Researcher: The target is the twitching motility protein PilT from a Candidatus Woesearchaeota archaeon.

Target sequence: MKEIILDTNFLLIPGQFNIDIFEEIDRIIPEKHKLYALDKTLDELKKILNNEEQKKKNKHAAELAIQLIDSKDIPIIKTSSNLDVDSILVKKSQNKDTIIATQDIILKKRIKNKVITLRQKKKLILA

Starting minibinder: EEEEDFSEVLRRMLRAFKRAEERGEEVDLERLKRLYRRTKKKLKRLRKRGKDNYEAAHQYRQYFILFKYVFKRAIRKIRERRRRRR

Here is the predicted structure of the unmutated complex.
């Protein structure tokens, strides 16, 4: 019923802050929901993981995110648009059954509906 | 000890759970639960050895999150395989 799209900075939260984002999503979104990630989001995570100049802890967080996508069987939305990732997410957020999960303040400001985001490095909220 | 970190334990566990998933009809749920408990105990021992090391304790919790979902996925796939035979 609800479709939740997870972006890159959001998927890094478990590795950055030791938070089970999936348990938290279930807590704050009691309705039936399904999780998604864009293909460009998965590409970005892989780029972080494979960048030899990246800090070790960032690579670990990206690896964890990729493994969580796999273990949760999160479907990947294929994008064929020339739009940038944020513009794709803004367009998808116009569907009232779609919720964007992001830490990006600039992206959040472009979205009319509430988003899922991390509060005080501890809990997810709808804001 | 020093050569085996949380990442190595979890990668080994991932391979074991994927193997059990592939053999779904031949692996009972009690064997998979025993693997889960054994892996959980090993991860706790690694955390205990690293408690004075902030980074090791931090990695334990984040990788324990992954372990939970890998185990849940393996159980789901076994149950799905059993349903398709009906």
């Amino acid at each position: 019923m609800k479709e939740i799209i997870l972006d890159t900075n959001f998927l890094l939260i478990p590795g950055q802050f030791n938070i089970d984002i999936f348990e938290e999503i279930d807590r704050i979104i009691p309705e039936k929901h399904k999780l998604y990630a864009l293909d460009k989001t998965l590409d970005e995570l892989k780029k972080i993981l494979n960048n030899e100049e990246q800090k070790k802890k960032n690579k670990h967080a990206a690896e964890l995110a990729i493994q969580l996508i796999d273990s949760k069987d999160i479907p990947i939305i294929k994008t064929s648009s020339n739009l940038d990732v944020d513009s794709i997410l803004v367009k998808k957020s116009q569907n009232k059954d779609t919720i964007i999960a992001t830490q990006d303040i600039i992206l959040k400001k472009r979205i009319k509906n509430k988003v899922i985001t991390l509060r005080q490095k501890k809990k997810l909220i709808l804001a | 000890e020093e050569e085996e970190d949380f990442s190595e334990v979890l990668r080994r566990m991932l391979r074991a759970f994927k193997r059990a998933e592939e053999r779904g009809e031949e692996v009972d749920l009690e064997r998979l639960k025993r693997l889960y408990r054994r892996t959980k105990k090993k991860l706790k021992r690694l955390r205990k050895r690293g408690k004075d090391n902030y980074e090791a304790a931090h990695q334990y919790r984040q990788y324990f999150i992954l372990f939970k979902y890998v185990f849940k996925r393996a159980i789901r796939k076994i149950r799905e395989r059993r349903r398709r035979r009906r």

Modeller: All structures and outcomes here are computed predictions, with no experimental check.

Researcher: What happens with binder mutations K18F in helix 1 and Q59I in helix 3?

Modeller: The mutant is predicted to bind more weakly. K18 grazes target D70 and Q59 grazes target H60, but neither hydrophobic replacement finds a lasting partner. Binder H58 also loses its hydrogen bond to the target's G15 backbone. The two mutations' effects can't be separated.

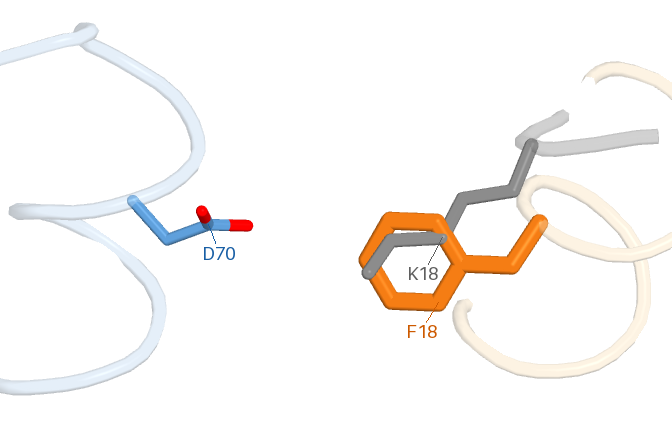
K18F near target D70, with the old side chain in gray, the new one in orange and target residues in blue. Dashes in these pictures mark polar contacts in a single prediction; some don't hold up in repeat predictions, and the text doesn't count them.

Researcher: And L66A, in helix 3?

Modeller: It is predicted to impair binding. L66 rests against target L64, Q67 and L68, which alanine hardly reaches. Binder Y69 picks up contact with L68, but this largely hydrophobic patch probably needs leucine's bulk.

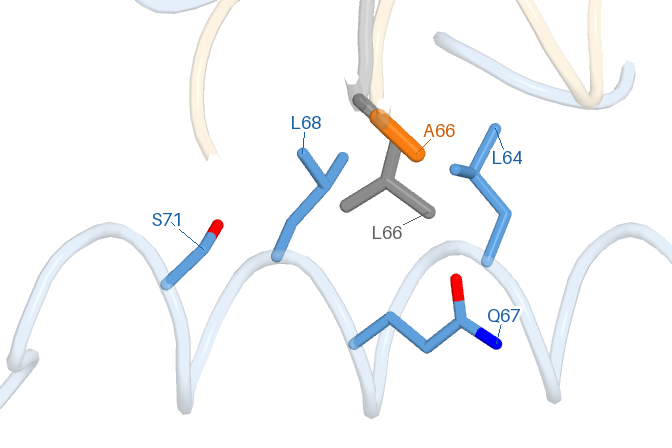
L66A with target L64, Q67, L68 and S71.

Researcher: What about Y69K with V70I, further along that helix?

Modeller: The pair is predicted to be very harmful, and the mutant has no reliable placement on the target. Originally Y69 hydrogen-bonds to target D20 and lies against D20, F22 and K72, while V70 only brushes target S71. Losing the ring is a plausible cause, though neither mutation is isolated.

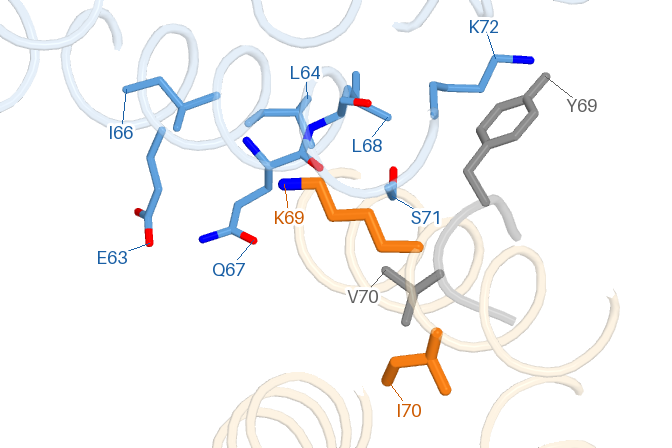
Y69K and V70I laid onto the earlier design's pose, with target residues including L68, S71 and K72.

Researcher: How does Y63F fare, also in helix 3?

Modeller: It is predicted to be harmless, leaving binding about the same. Y63 only skims target H60, and F63 makes no consistent contact, so the hydroxyl seems to contribute little in this design. The starting sequence remains the best design so far.

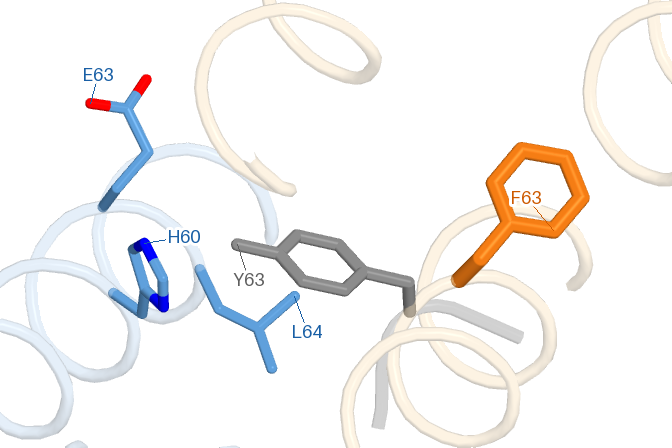
Y63F with target H60, E63 and L64.

Researcher: Suppose Q59A is combined with Y69L.

Modeller: That mutant is predicted to bind far more weakly, and its position on the target becomes uncertain. Q59 has little contact to lose, so I suspect position 69: leucine is hydrophobic but lacks tyrosine's ring and its hydroxyl for target D20.

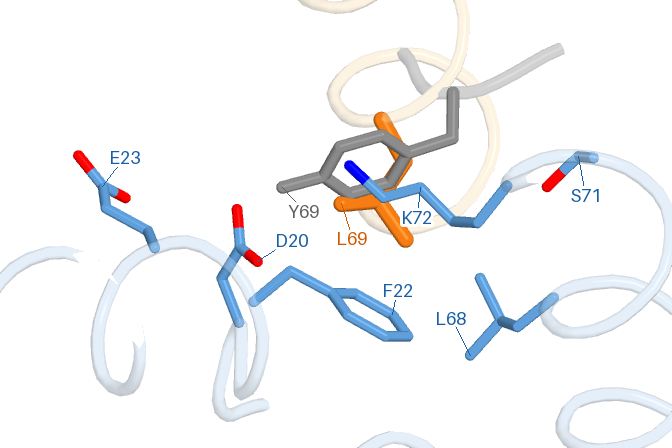
Y69L with target residues including D20, F22 and K72.

Researcher: What does H58N with Y69V do, both in helix 3?

Modeller: Together they are predicted to impair binding. N58 keeps histidine's hydrogen bond to target N18 but not the one to the G15 backbone. V69 touches target F22, S71 and K72 but gives up D20. Either loss could matter, and new hydrogen bonds from binder Q62 and Y63 apparently don't compensate.

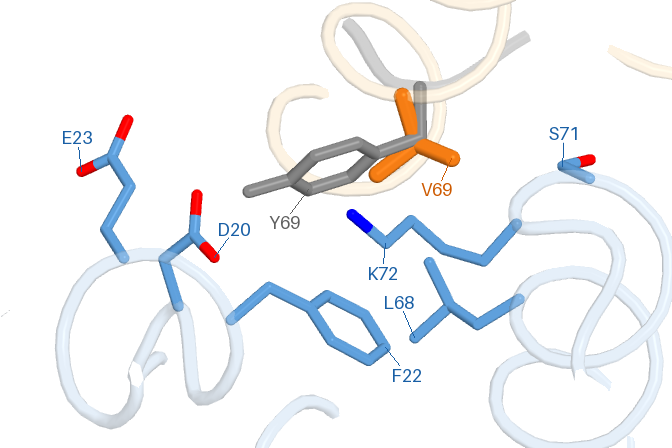
Y69V with target residues including D20, F22, S71 and K72.

Researcher: And R73H with K77A, later in helix 3?

Modeller: Binding is predicted to be much weaker, with no dependable bound arrangement. R73 lies against target S71 and forms a salt bridge with target D73, which K77 just reaches. Histidine is shorter and mostly neutral, and alanine is uncharged, so the pair probably removes positive charge that suits this acidic spot.

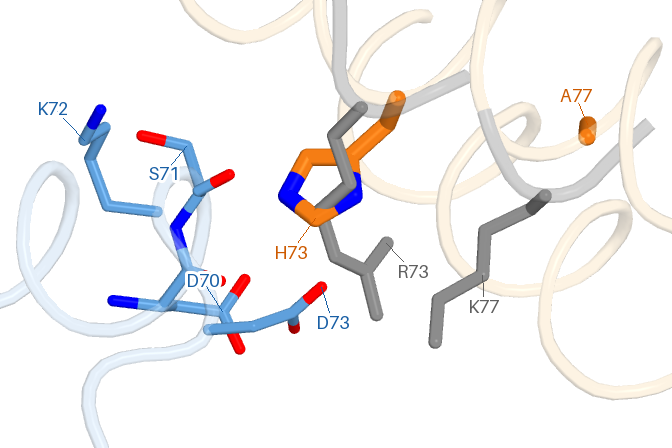
R73H and K77A laid onto the earlier design's pose, with target D70, S71, K72 and D73.

Researcher: What about Q62S, in the same helix?

Modeller: It is predicted to improve binding greatly. Q62 sits against target G15 and L64, whereas S62 hydrogen-bonds to target H60 and, through its backbone, to target N18. Binder H58 gains a hydrogen bond to the target's Q16 backbone, and binder I65 now touches N18. The smaller side chain may let the helix settle closer. This becomes the best design so far.

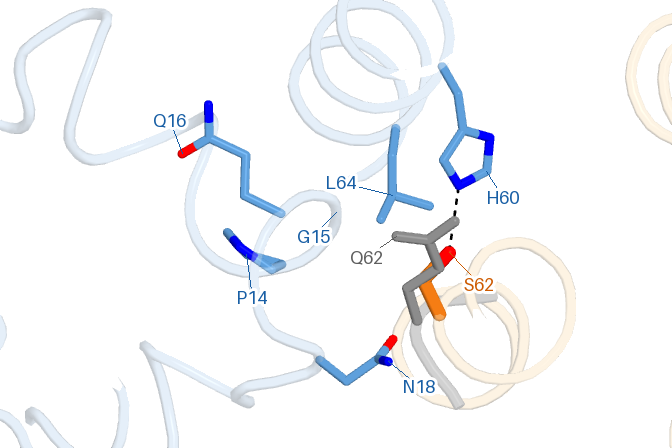
Q62S with target residues including G15, N18, H60 and L64.

Researcher: On that design, what do K42V in helix 2 and Y63F do?

Modeller: The mutant is predicted to bind much more weakly. Position 42 has no stable target contact with either residue. Y63 now leans on target H60, and F63 touches both H60 and L64, so these contacts don't explain the drop.

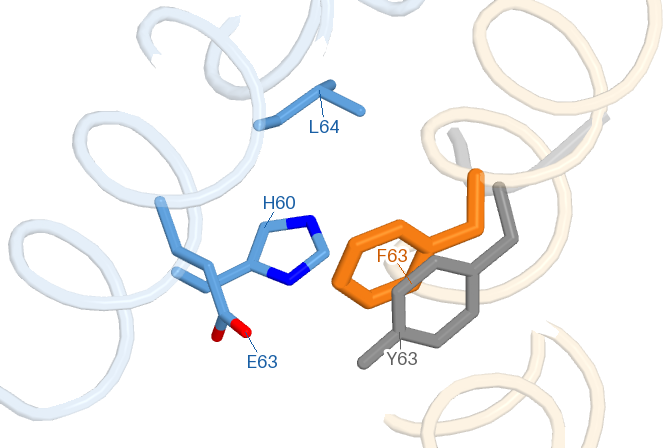
Y63F with target H60, E63 and L64.

Researcher: How about S7Y in helix 1 with Q59I?

Modeller: The combination is predicted to be harmful. Y7 hydrogen-bonds to target E63, where serine has no regular partner, and I59 lies against target H60 just as Q59 does. The cause is unclear, but an added hydrogen bond evidently guarantees nothing.

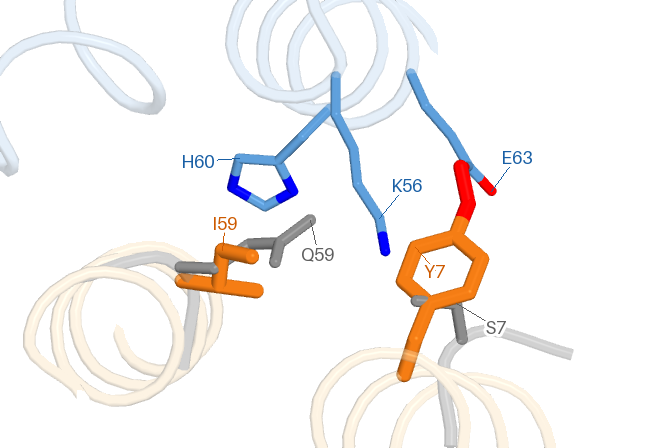
Q59I and S7Y with target K56, H60 and E63.

Researcher: And Y63F alone, with S62 in place?

Modeller: Here it is predicted to impair binding severely. F63 loses tyrosine's contact with target H60, and binder H58 lets go of target F17 and the Q16 backbone. Y63F could therefore account for the drop seen alongside K42V. Since it is predicted to be harmless in the starting design, the hydroxyl's value seems to depend on its surroundings.

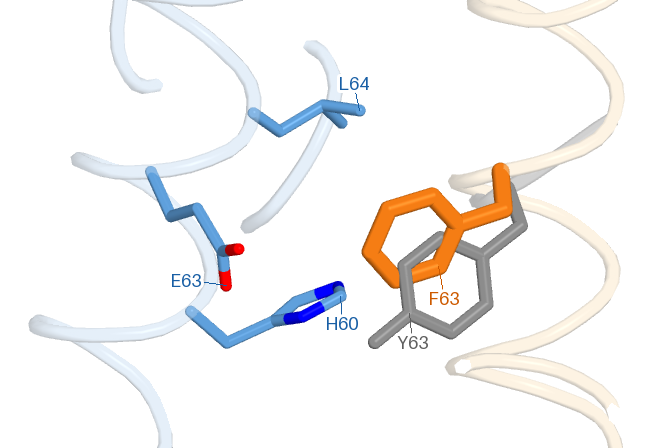
Y63F with target H60, E63 and L64.

Researcher: What happens when S7Y is paired with K18L?

Modeller: This mutant is predicted to bind more tightly. Y7 reaches target H60 with a hydrogen bond that serine lacks. Binder position 18 trades its salt bridge with target D70 for leucine's contact with target Q67, and binder R15 gains a salt bridge with target E63. Neither mutation can take sole credit, and both join S62 in the best design so far.

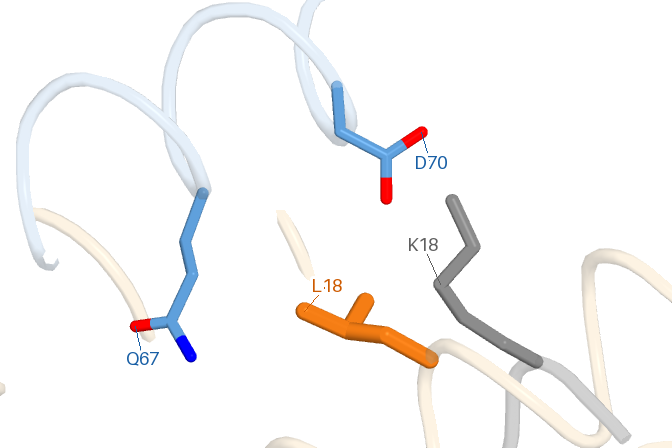
K18L with target Q67 and D70, the old binder laid onto the new pose.

Researcher: From there, what does Y69R do?

Modeller: It is predicted to be very harmful, leaving no credible bound pose. Arginine could in principle pair with target D20, but it lacks tyrosine's aromatic ring for target F22 and would bring positive charge near target K72. This single mutation supports the idea that the tyrosine is an anchor.

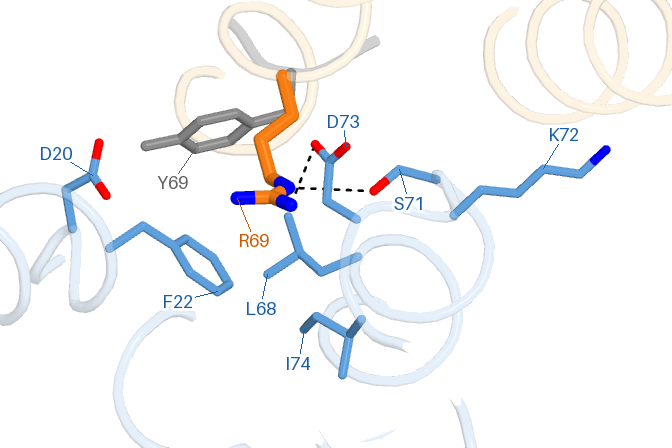
Y69R with target residues including D20, F22 and K72.

Researcher: And E3T, early in helix 1?

Modeller: The prediction is much weaker binding. Neither residue holds a contact with the target. Binder L18 loses target Q67 and binder Q59 loses target H60, but the contacts don't reveal why position 3 should cause that.

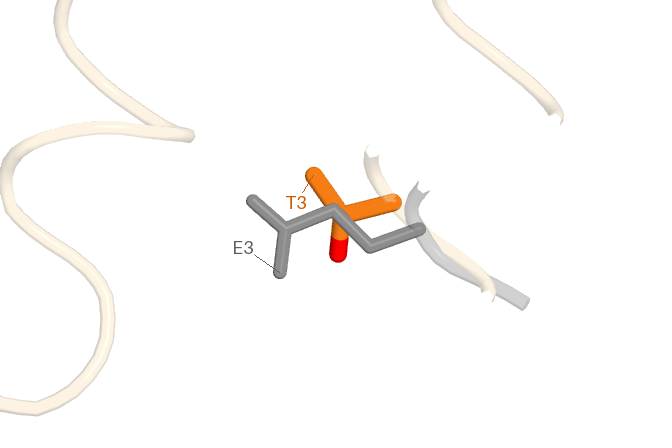
E3T, the old binder laid onto the new pose, with no target residue close enough to draw.

Researcher: What about reversing a charge in helix 3 with R61E?

Modeller: Predicted binding is essentially unchanged. R61 rests against target N18, and E61 hydrogen-bonds to it instead. That neutral amide can plausibly accommodate either charge. The best design so far keeps R61.

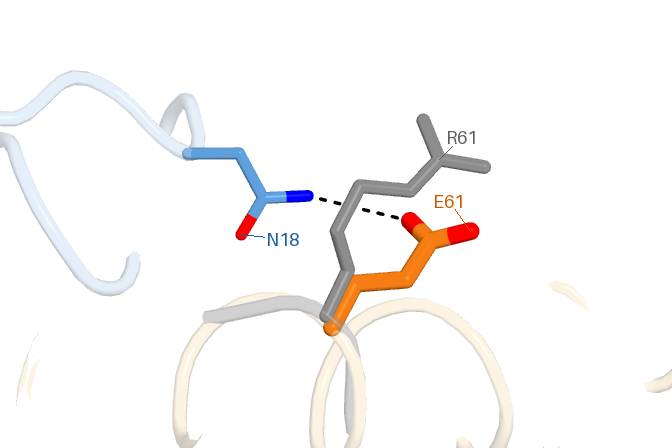
R61E with target N18.

Researcher: How does L18V fare?

Modeller: It is predicted to impair binding sharply. L18 meets target Q67, while the shorter, branched valine touches target D70 and S71. Binder R73 loses its salt bridge with D70 and its hydrogen bond to that residue's backbone, so valine may disturb the neighbouring polar contacts.

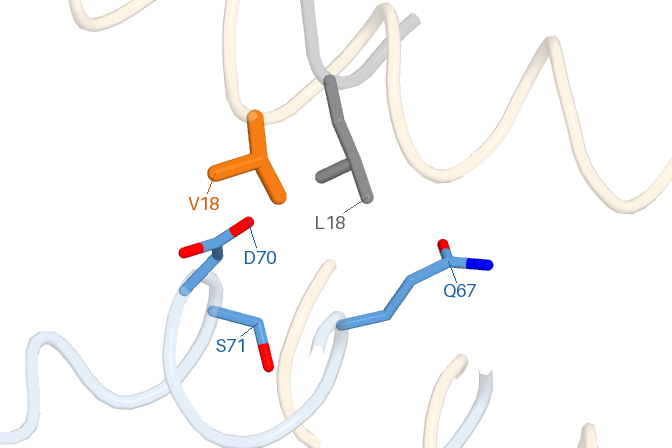
L18V with target Q67, D70 and S71.

Researcher: And E22K in helix 1, with E25G in the following loop?

Modeller: The pair is predicted to be harmless but no help, so it isn't kept. K22 adds a salt bridge with target D70, while binder R15 loses its own with target E63, and these may cancel. Neither original glutamate, nor G25, engages the target consistently.

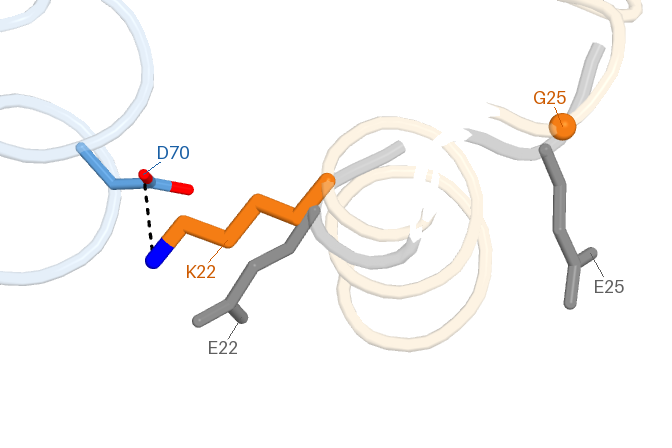
E22K and E25G with target D70.

Researcher: What does Y63E do?

Modeller: The mutant is predicted to bind far more weakly. Tyrosine covers target H60 and L64, whereas glutamate only hydrogen-bonds to H60. Binder S62 loses its bond to H60, and binder E22 ends up near the like-charged target D70. Together with Y63F, this suggests that both ring and hydroxyl matter once S62 is present.

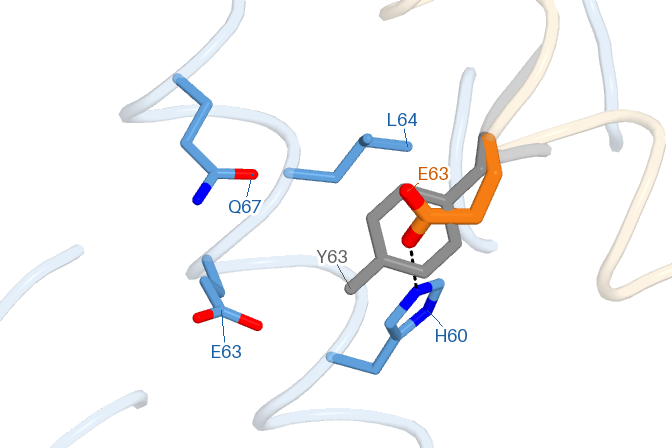
Y63E with target H60, E63, L64 and Q67.

Researcher: Which design is best overall?

Modeller: The one carrying S7Y, K18L and Q62S. It is predicted to bind far more tightly than the start, with a confidently modelled interface.

Its sequence is: EEEEDFYEVLRRMLRAFLRAEERGEEVDLERLKRLYRRTKKKLKRLRKRGKDNYEAAHQYRSYFILFKYVFKRAIRKIRERRRRRR

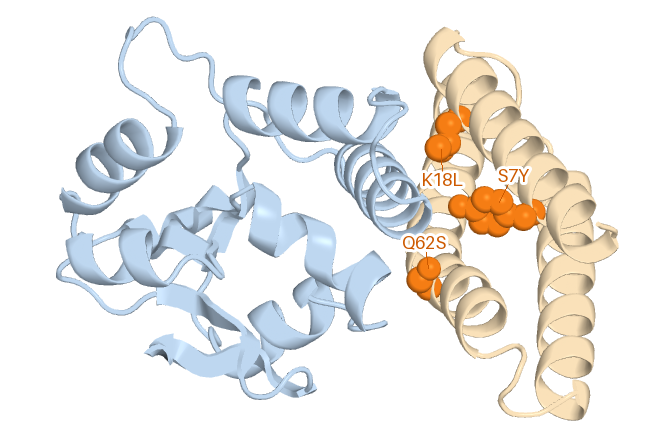
The whole final complex, with the target pale blue, the binder pale orange and side chains that differ from the start as orange spheres.

Researcher: What does this target want from a binder?

Modeller: The predictions favor an interface carried mainly by binder helix 3. They favor tyrosine at 69 for target D20 and F22, leucine at 66 for target L64 and L68, and a small serine at 62 beside tyrosine at 63 for target H60. Binder H58 supplies hydrogen bonds to target N18 and the nearby backbone. Positive side chains meet the acidic groups: binder K68 pairs with target D20 and E23, R73 with D70 and D73, and R76 with D73.

In binder helix 1, they favor Y7 and L18 together, reaching target H60 and Q67, with R11 and R15 facing target E63. Binder position 61 tolerates either charge. The predictions argue against replacing either helix 3 tyrosine discussed here, shrinking L66 or L18, stripping the charge from R73 and K77 together, or assuming that a residue away from the interface, such as binder E3, is free to change.